User: The target is a DUF7718 family protein: MSGQTTPEAQYKPPPESACDVQVLPIELTETDRLHIRMAIYRGKIVDFAIMQLSVRDDGEEVHVARIDCCHGTVHRHQYDRRGRDVYERREIVAIPATDGWEVVDAAYAEASETMFNEWEENLRRWRQ

The starting minibinder is: KTRKERLLRSFARFLKNFKGGSMRVLRKILKFFKKQFVKYMPKEEAKKLTGAAEKYFETGKGVTHTFEAEGDTYRLTLEKGSAELEKLN

Structure prediction before any mutation:
């Protein structure tokens, strides 16, 4: 039996220092934006985080929602007003430890579209 | 500002800041913008707008592209080190 029934080392992208890191801010309203961060290695998106941010009346910037690739999965967070993740890191897809960049690269487009299309609903959930 | 105007400004900012090094990644991002632009212009016009940006990065030659969105007319000018979006009306 191989080690397929035990935890494997998690997918790790190349170190940031080896990547071309790009940030894409997308304005949604005067107070709301998406902050998209991508790490690009040899022409592929090997890591990303898509964050929905809102500036409140007191000037505080809060996280509303996020899709990112930490901890071996592509997963989604939904925050509440206290900063707690009410989705408890909802998994979208597992990232294989080897060649996981293919999964990450393929997941980027749908993740960015999801966050852009659902930002108003995410904010409504945050307010609850 | 309208949602169209915020999207167009975000697009111009992206084009100004994109380091260029992967046309593959550029095309993924342009496809995202194209899908959003069709909310504000015909699909063929969205294709031409994102295509102008792609051509600029592909060739390195300056590009000027005029387009309409929700009844307004804009000019996008892409040159070395700059991306300017101008409303003409």
């Amino acid at each position: 039996m191989s080690g397929q029934t035990t935890p494997e080392a998690q997918y790790k992208p190349p170190p940031e220092s080896a990547c071309d890191v790009q940030v894409l801010p997308i304005e949604l309203t005067e107070t709301d934006r998406l902050h998209i961060r991508m790490a690009i290695y040899r022409g592929k998106i090997v890591d990303f985080a898509i964050m929905q941010l809102s500036v409140r009346d007191d000037g505080e910037e809060v996280h509303v929602a996020r899709i990112d690739c930490c901890h071996g999965t592509v997963h989604r967070h939904q925050y509440d007003r206290r900063g707690r993740d009410v989705y408890e890191r909802r998994e979208i897809v597992a990232i294989p430890a080897t060649d996981g960049w293919e999964v990450v690269d393929a997941a980027y487009a749908e993740a960015s579209e999801t966050m852009f299309n659902e930002w108003e609903e995410n904010l409504r959930r945050w307010r609850q | 500002k309208t949602r169209k105007e915020r999207l167009l400004r975000s697009f111009a900012r992206f084009l100004k800041n994109f380091k260029g090094g992967s046309m593959r990644v550029l095309r993924k991002i342009l496809k995202f913008f194209k899908k959003q632009f069709v909310k504000y212009m015909p699909k063929e016009e969205a294709k031409k707008l994102t295509g102008a940006a792609e051509k600029y990065f592909e060739t390195g030659k300056g590009v000027t592209h005029t387009f309409e969105a929700e009844g307004d007319t804009y000019r996008l000018t892409l040159e070395k080190g700059s991306a300017e979006l101008e409303k003409l009306n």

All structures and binding effects here are computed, not measured.

Could swapping binder isoleucine 29 to alanine, phenylalanine 32 to arginine and lysine 39 to asparagine cost the binder some grip?

Reply: Yes, the predicted grip loosens greatly, so the start remains the incumbent. Ile29 rests against target Met38, and Phe32 against target Ile26 and Phe116. The variant has no reliable placement, perhaps because shrinking one hydrophobic side chain and charging another undoes that packing.

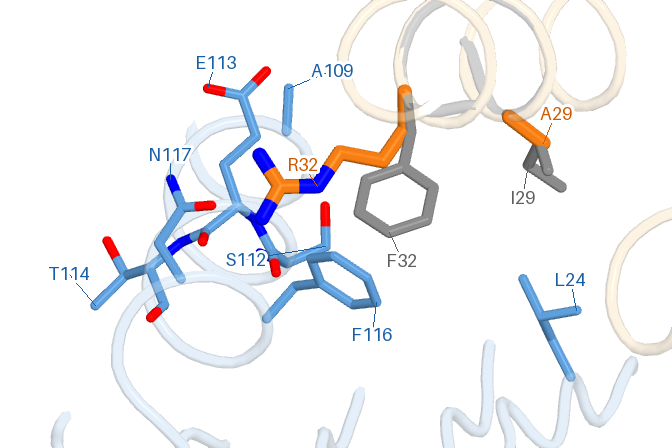
Phenylalanine 32 to arginine and isoleucine 29 to alanine, overlaid on the earlier pose near target Leu24 and Phe116, with old side chains gray, new ones orange and target residues blue. In every panel, a dashed line is a polar contact in that particular model; the text goes by what most predictions agree on, which may be fewer bonds.

User: Assume phenylalanine 18 to tyrosine, valine 25 to tryptophan and isoleucine 29 to asparagine. Is binding predicted to drop?

Reply: Yes, it's predicted to drop sharply, and the incumbent stays. Val25 fits against target Ile40 and Ile45, where tryptophan may be too bulky, while polar Asn29 probably suits target Met38 poorly. No dependable bound structure emerges to check this.

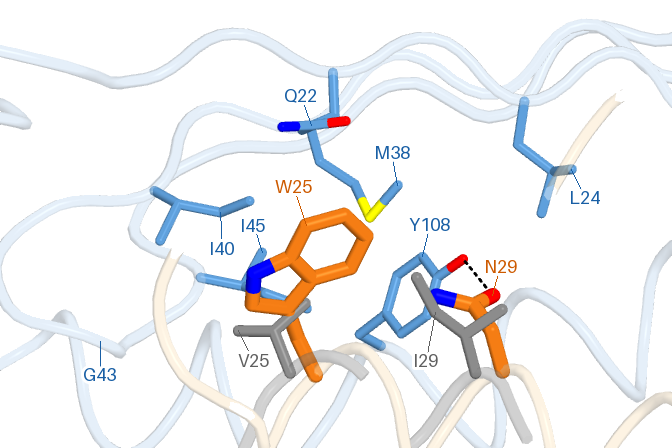
Valine 25 to tryptophan and isoleucine 29 to asparagine, near target Met38, Ile40 and Ile45.

User: Which direction does binding move with arginine 9 to lysine, phenylalanine 14 to glutamine and serine 22 to glutamine?

Reply: Steeply downward in the prediction. Position 9 makes no lasting contact either way. Gln14 still meets target Leu24 and Gln22 hydrogen-bonds to target Asp20, but packing against target Ile45 and Met38 disappears. The polar gain seems poor compensation.

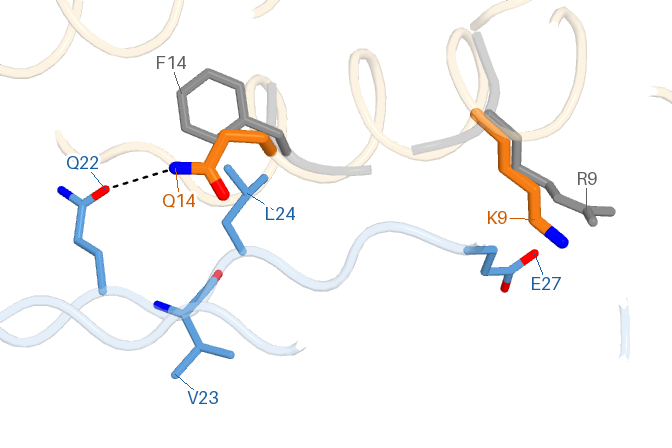
Phenylalanine 14 to glutamine and arginine 9 to lysine, near target Leu24 and Glu27.

User: Do arginine 6 to tyrosine, leucine 7 to phenylalanine and glutamine 36 to alanine favour binding or disfavour it?

Reply: They're predicted to favour it, and this variant becomes the incumbent. Tyr6 still lies against target Glu27, Thr29 and Glu30, though without arginine's salt bridge. Phe7 reaches target Ile26 as well as Phe116, which Ala36 still touches. Broader hydrophobic coverage may help, but no swap is isolated.

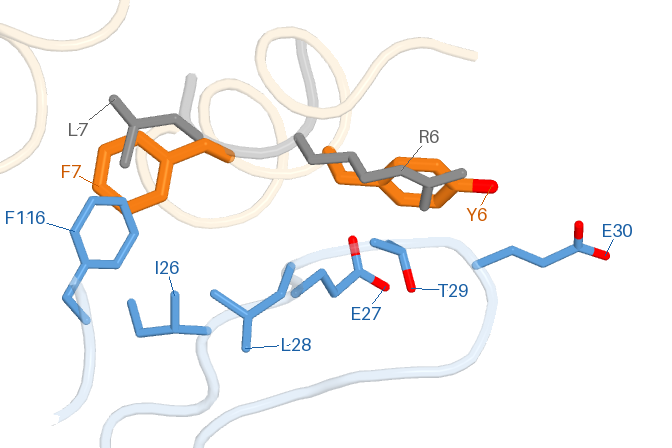
Arginine 6 to tyrosine and leucine 7 to phenylalanine, near target Ile26, Glu27 and Phe116.

User: With arginine 3 to leucine, arginine 9 to aspartate and phenylalanine 14 to methionine, is binding tightened or loosened?

Reply: Much loosened, by the look of the prediction. Met14 keeps contact with target Leu24, but Leu3 loses target Trp119, and the arginines' salt bridges to target Glu120 and Glu27 vanish. These acidic partners plausibly prefer a positive neighbour.

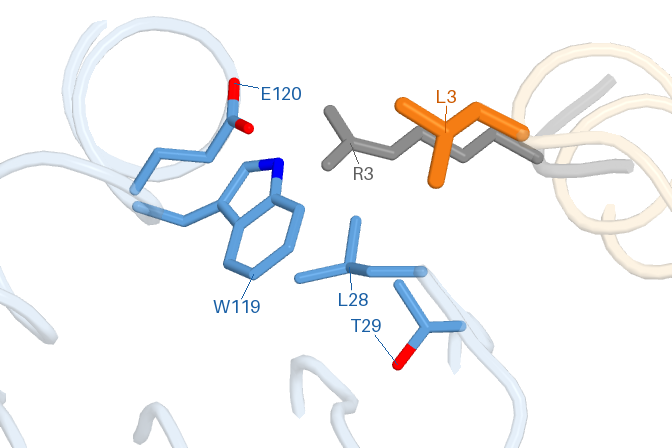
Arginine 3 to leucine, near target Thr29, Trp119 and Glu120.

User: How's binding affected by serine 10 to aspartate, phenylalanine 14 to arginine and lysine 39 to arginine?

Reply: Very negatively, as modelled. Ser10 sits against target Ile26 and hydrogen-bonds to the target backbone at Glu27, while Phe14 covers target Leu24. Burying charges there is probably costly, though the variant's own contacts are uncertain.

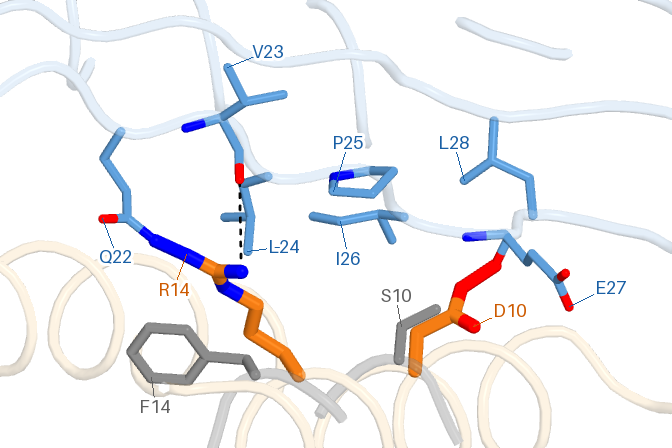
Serine 10 to aspartate and phenylalanine 14 to arginine, near target Leu24, Ile26 and Glu27.

User: Could phenylalanine 7 to leucine, serine 10 to histidine and phenylalanine 14 to methionine cost some grip?

Reply: Yes, the computed grip loosens greatly, with no convincing bound arrangement. Two rings covering target Leu24, Ile26 and Phe116 are gone, and histidine may crowd the strand that serine fits against.

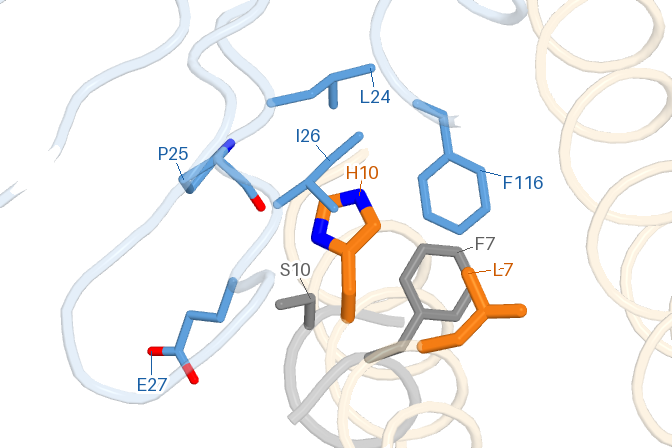
Serine 10 to histidine and phenylalanine 7 to leucine, near target Ile26, Glu27 and Phe116.

User: Assume arginine 3 to lysine, phenylalanine 7 to leucine and alanine 36 to glutamine. Is binding predicted to drop?

Reply: Yes, it's predicted to drop. Lys3 keeps the salt bridge to target Glu120 but loses arginine's packing against target Thr29 and Trp119. Leu7 and Gln36 touch target Phe116, but Leu7 misses target Ile26. Keeping the charge apparently doesn't make up for thinner packing.

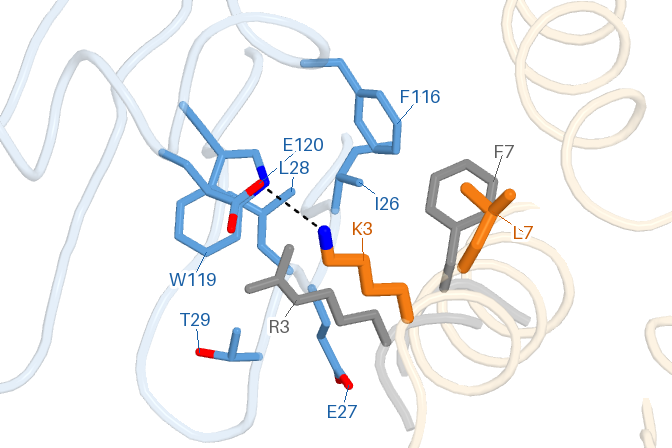
Arginine 3 to lysine and phenylalanine 7 to leucine, near target Ile26, Trp119 and Glu120.

User: Which direction does binding move with arginine 24 to glutamate, lysine 35 to isoleucine and lysine 39 to asparagine?

Reply: Nowhere much; predicted binding stays about flat, and the incumbent holds. Glu24 still touches target Gly43, Ile35 trades a salt bridge for packing against target Glu113, and Asn39 only grazes target Phe116. These three positive charges look dispensable.

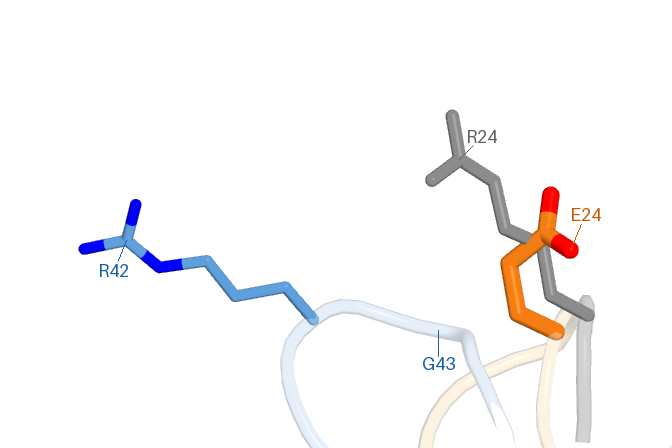
Arginine 24 to glutamate, near target Arg42 and Gly43.

User: Do arginine 3 to aspartate, arginine 13 to methionine and alanine 36 to lysine favour binding or disfavour it?

Reply: They strongly disfavour it in the prediction. Asp3 loses target Thr29, Trp119 and Glu120, and may repel that glutamate. Met13 exchanges a salt bridge with target Glu27 for contact with target Pro25. Lys36 adds a hydrogen bond to target Asn117, seemingly too little in return.

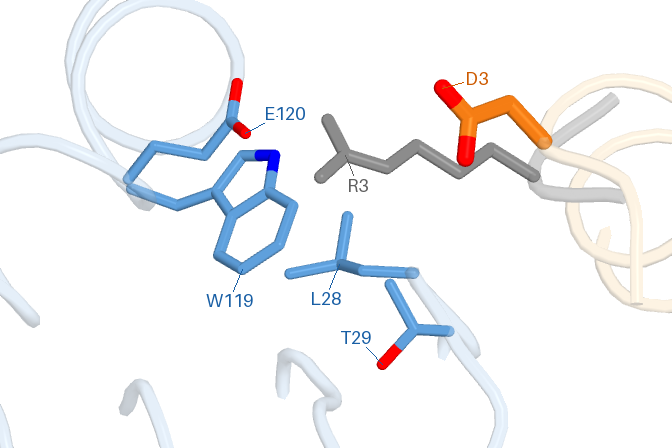
Arginine 3 to aspartate, near target Leu28, Trp119 and Glu120.

User: With arginine 13 to tryptophan, glycine 21 to valine and serine 22 to proline, is binding tightened or loosened?

Reply: Tightened, going by the prediction, making this the new incumbent. Trp13 gives up the bridge to target Glu27 and lies across target Leu24 and Pro25. Two previously unengaged loop positions join in, Val21 against target Gln22 and Pro22 against target Ile40 and Gly43. Binder Phe18 also gains target Gln22, Val23 and Leu24. A stiffer, more hydrophobic loop may contribute, but the swaps share the credit.

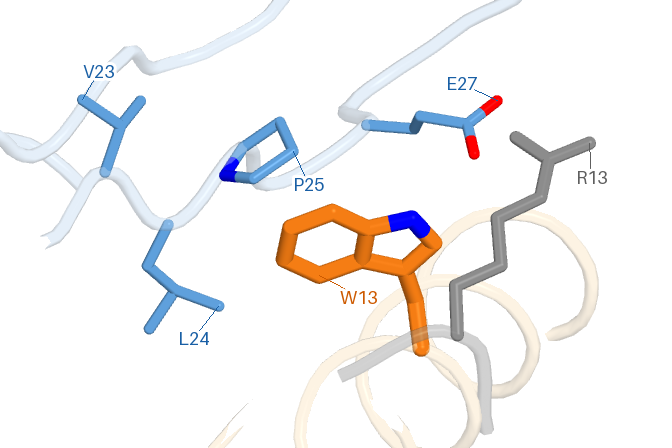
Arginine 13 to tryptophan, near target Leu24, Pro25 and Glu27.

User: How's binding affected by phenylalanine 14 to tyrosine, phenylalanine 32 to lysine and phenylalanine 33 to tryptophan?

Reply: Very negatively, as computed, and the variant can't be placed with confidence. These phenylalanines together cover target Leu24, Ile26, Ser112 and Phe116. Lysine brings charge into that largely hydrophobic patch, and the larger rings may not fit.

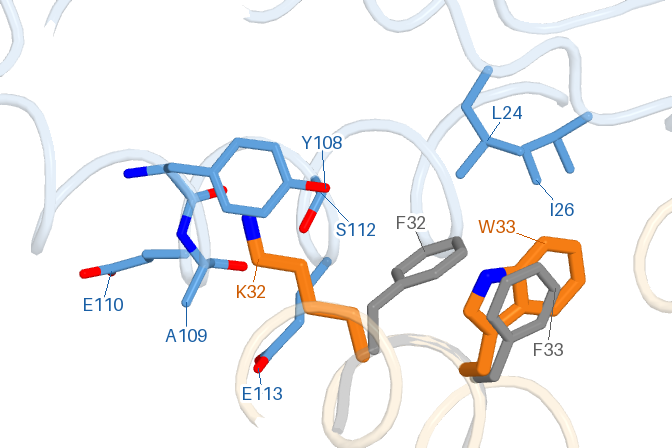
Phenylalanine 32 to lysine and phenylalanine 33 to tryptophan, overlaid on the earlier pose near target Leu24, Ile26 and Ser112.

User: Could phenylalanine 7 to tyrosine, phenylalanine 18 to threonine and lysine 35 to arginine cost some grip?

Reply: Yes, the modelled grip loosens greatly, and the binder shifts. Tyr7 leaves target Ile26 and Phe116, and Thr18 loses the ring's hold on target Gln22, Val23, Leu24 and Met38. Arg35 keeps the bridge to target Glu113 and hydrogen-bonds to target Asn117, but the lost packing probably matters more.

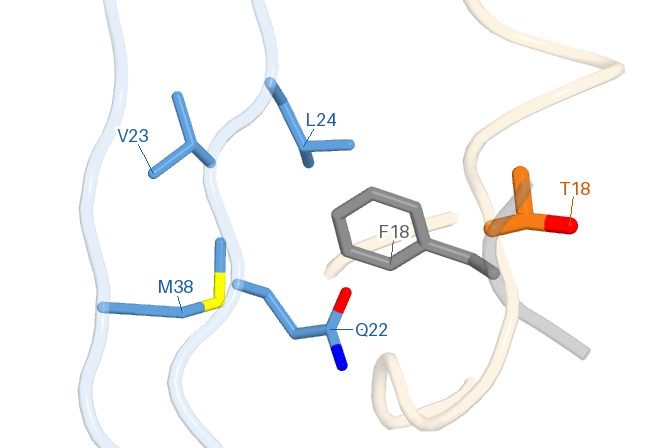
Phenylalanine 18 to threonine, near target Gln22, Val23, Leu24 and Met38.

User: Assume serine 10 to isoleucine, phenylalanine 14 to glycine and arginine 24 to histidine. Is binding predicted to drop?

Reply: Yes, it's predicted to fall steeply, leaving no trustworthy placement. Isoleucine can't supply serine's hydrogen bond and may crowd target Ile26. Glycine removes the ring over target Leu24 and may weaken the binder's first helix.

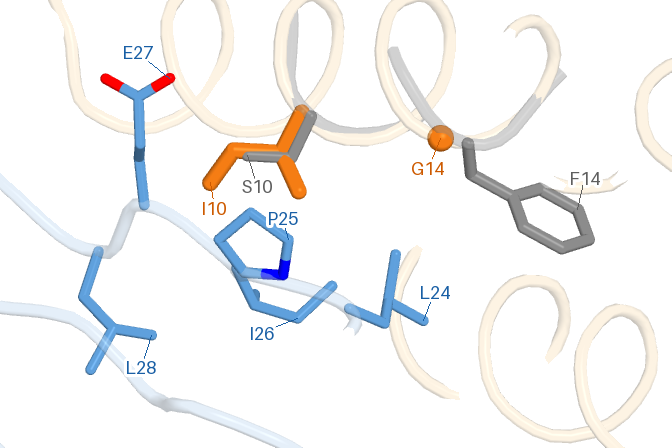
Serine 10 to isoleucine and phenylalanine 14 to glycine, overlaid on the earlier pose near target Leu24 and Ile26.

User: Which direction does binding move with serine 10 to alanine, phenylalanine 33 to tyrosine and lysine 35 to methionine?

Reply: It's predicted to stay roughly level, so the incumbent remains. Ala10 touches target Ile26 without serine's hydrogen bond, suggesting that smallness matters more than the hydroxyl. Tyr33 only brushes target Ile26, while Met35 trades a salt bridge for packing against target Glu113 and Phe116, possibly offsetting that loss.

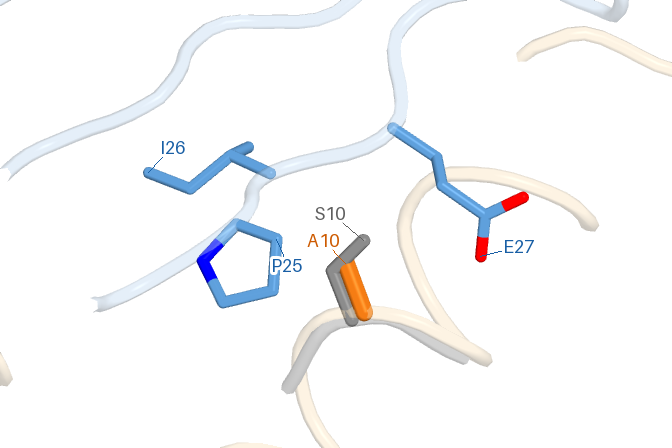
Serine 10 to alanine, near target Pro25, Ile26 and Glu27.

User: Do arginine 3 to methionine, serine 10 to alanine and valine 25 to lysine favour binding or disfavour it?

Reply: They're expected to disfavour it heavily, and no credible complex emerges. Since Ala10 is tolerated in the previous variant, suspicion falls on the others. Met3 can't form a salt bridge with target Glu120, and Lys25 would put charge against target Ile40 and Ile45.

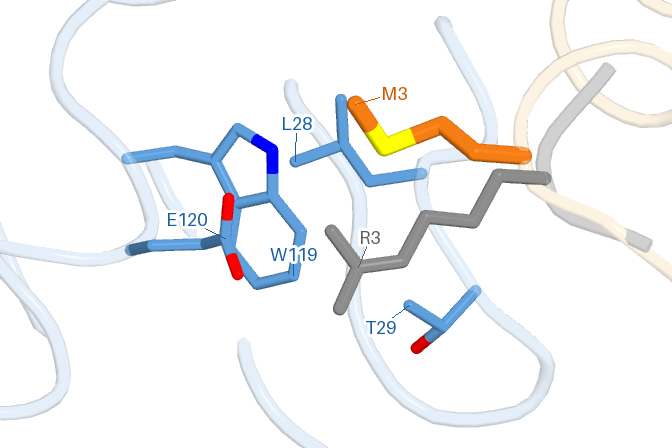
Arginine 3 to methionine, overlaid on the earlier pose near target Trp119 and Glu120.

User: Which design comes out best, and what does this target want?

Reply: The incumbent carrying Tyr6, Phe7, Trp13, Val21, Pro22 and Ala36 is predicted to bind far better than the start: KTRKEYFLRSFAWFLKNFKGVPMRVLRKILKFFKKAFVKYMPKEEAKKLTGAAEKYFETGKGVTHTFEAEGDTYRLTLEKGSAELEKLN

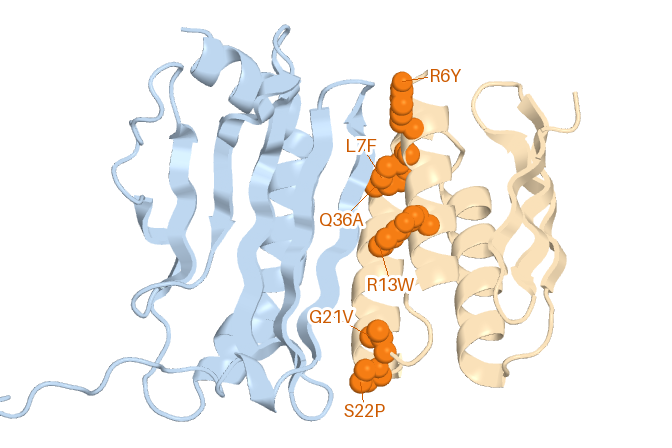
The whole final complex, target pale blue and binder pale orange, with side chains that differ from the start as orange spheres.

The predictions favour broad hydrophobic coverage of target Leu24, Ile26, Met38 and Phe116, supplied by binder Phe7, Phe14, Phe18, Ile29 and Phe32, with compact Val25 against target Ile40 and Ile45. Binder Trp13, Val21 and Pro22 together extend that coverage along the target's strands. Position 3 appears to want arginine, which both touches target Trp119 and pairs with target Glu120, while position 10 seems to need something small, serine or alanine. Binder positions 24, 35 and 39 look more permissive.

The predictions argue against charges in the hydrophobic patch, bulk at position 10 and removing the central rings. Because every variant combines swaps, these preferences for single positions remain inferences.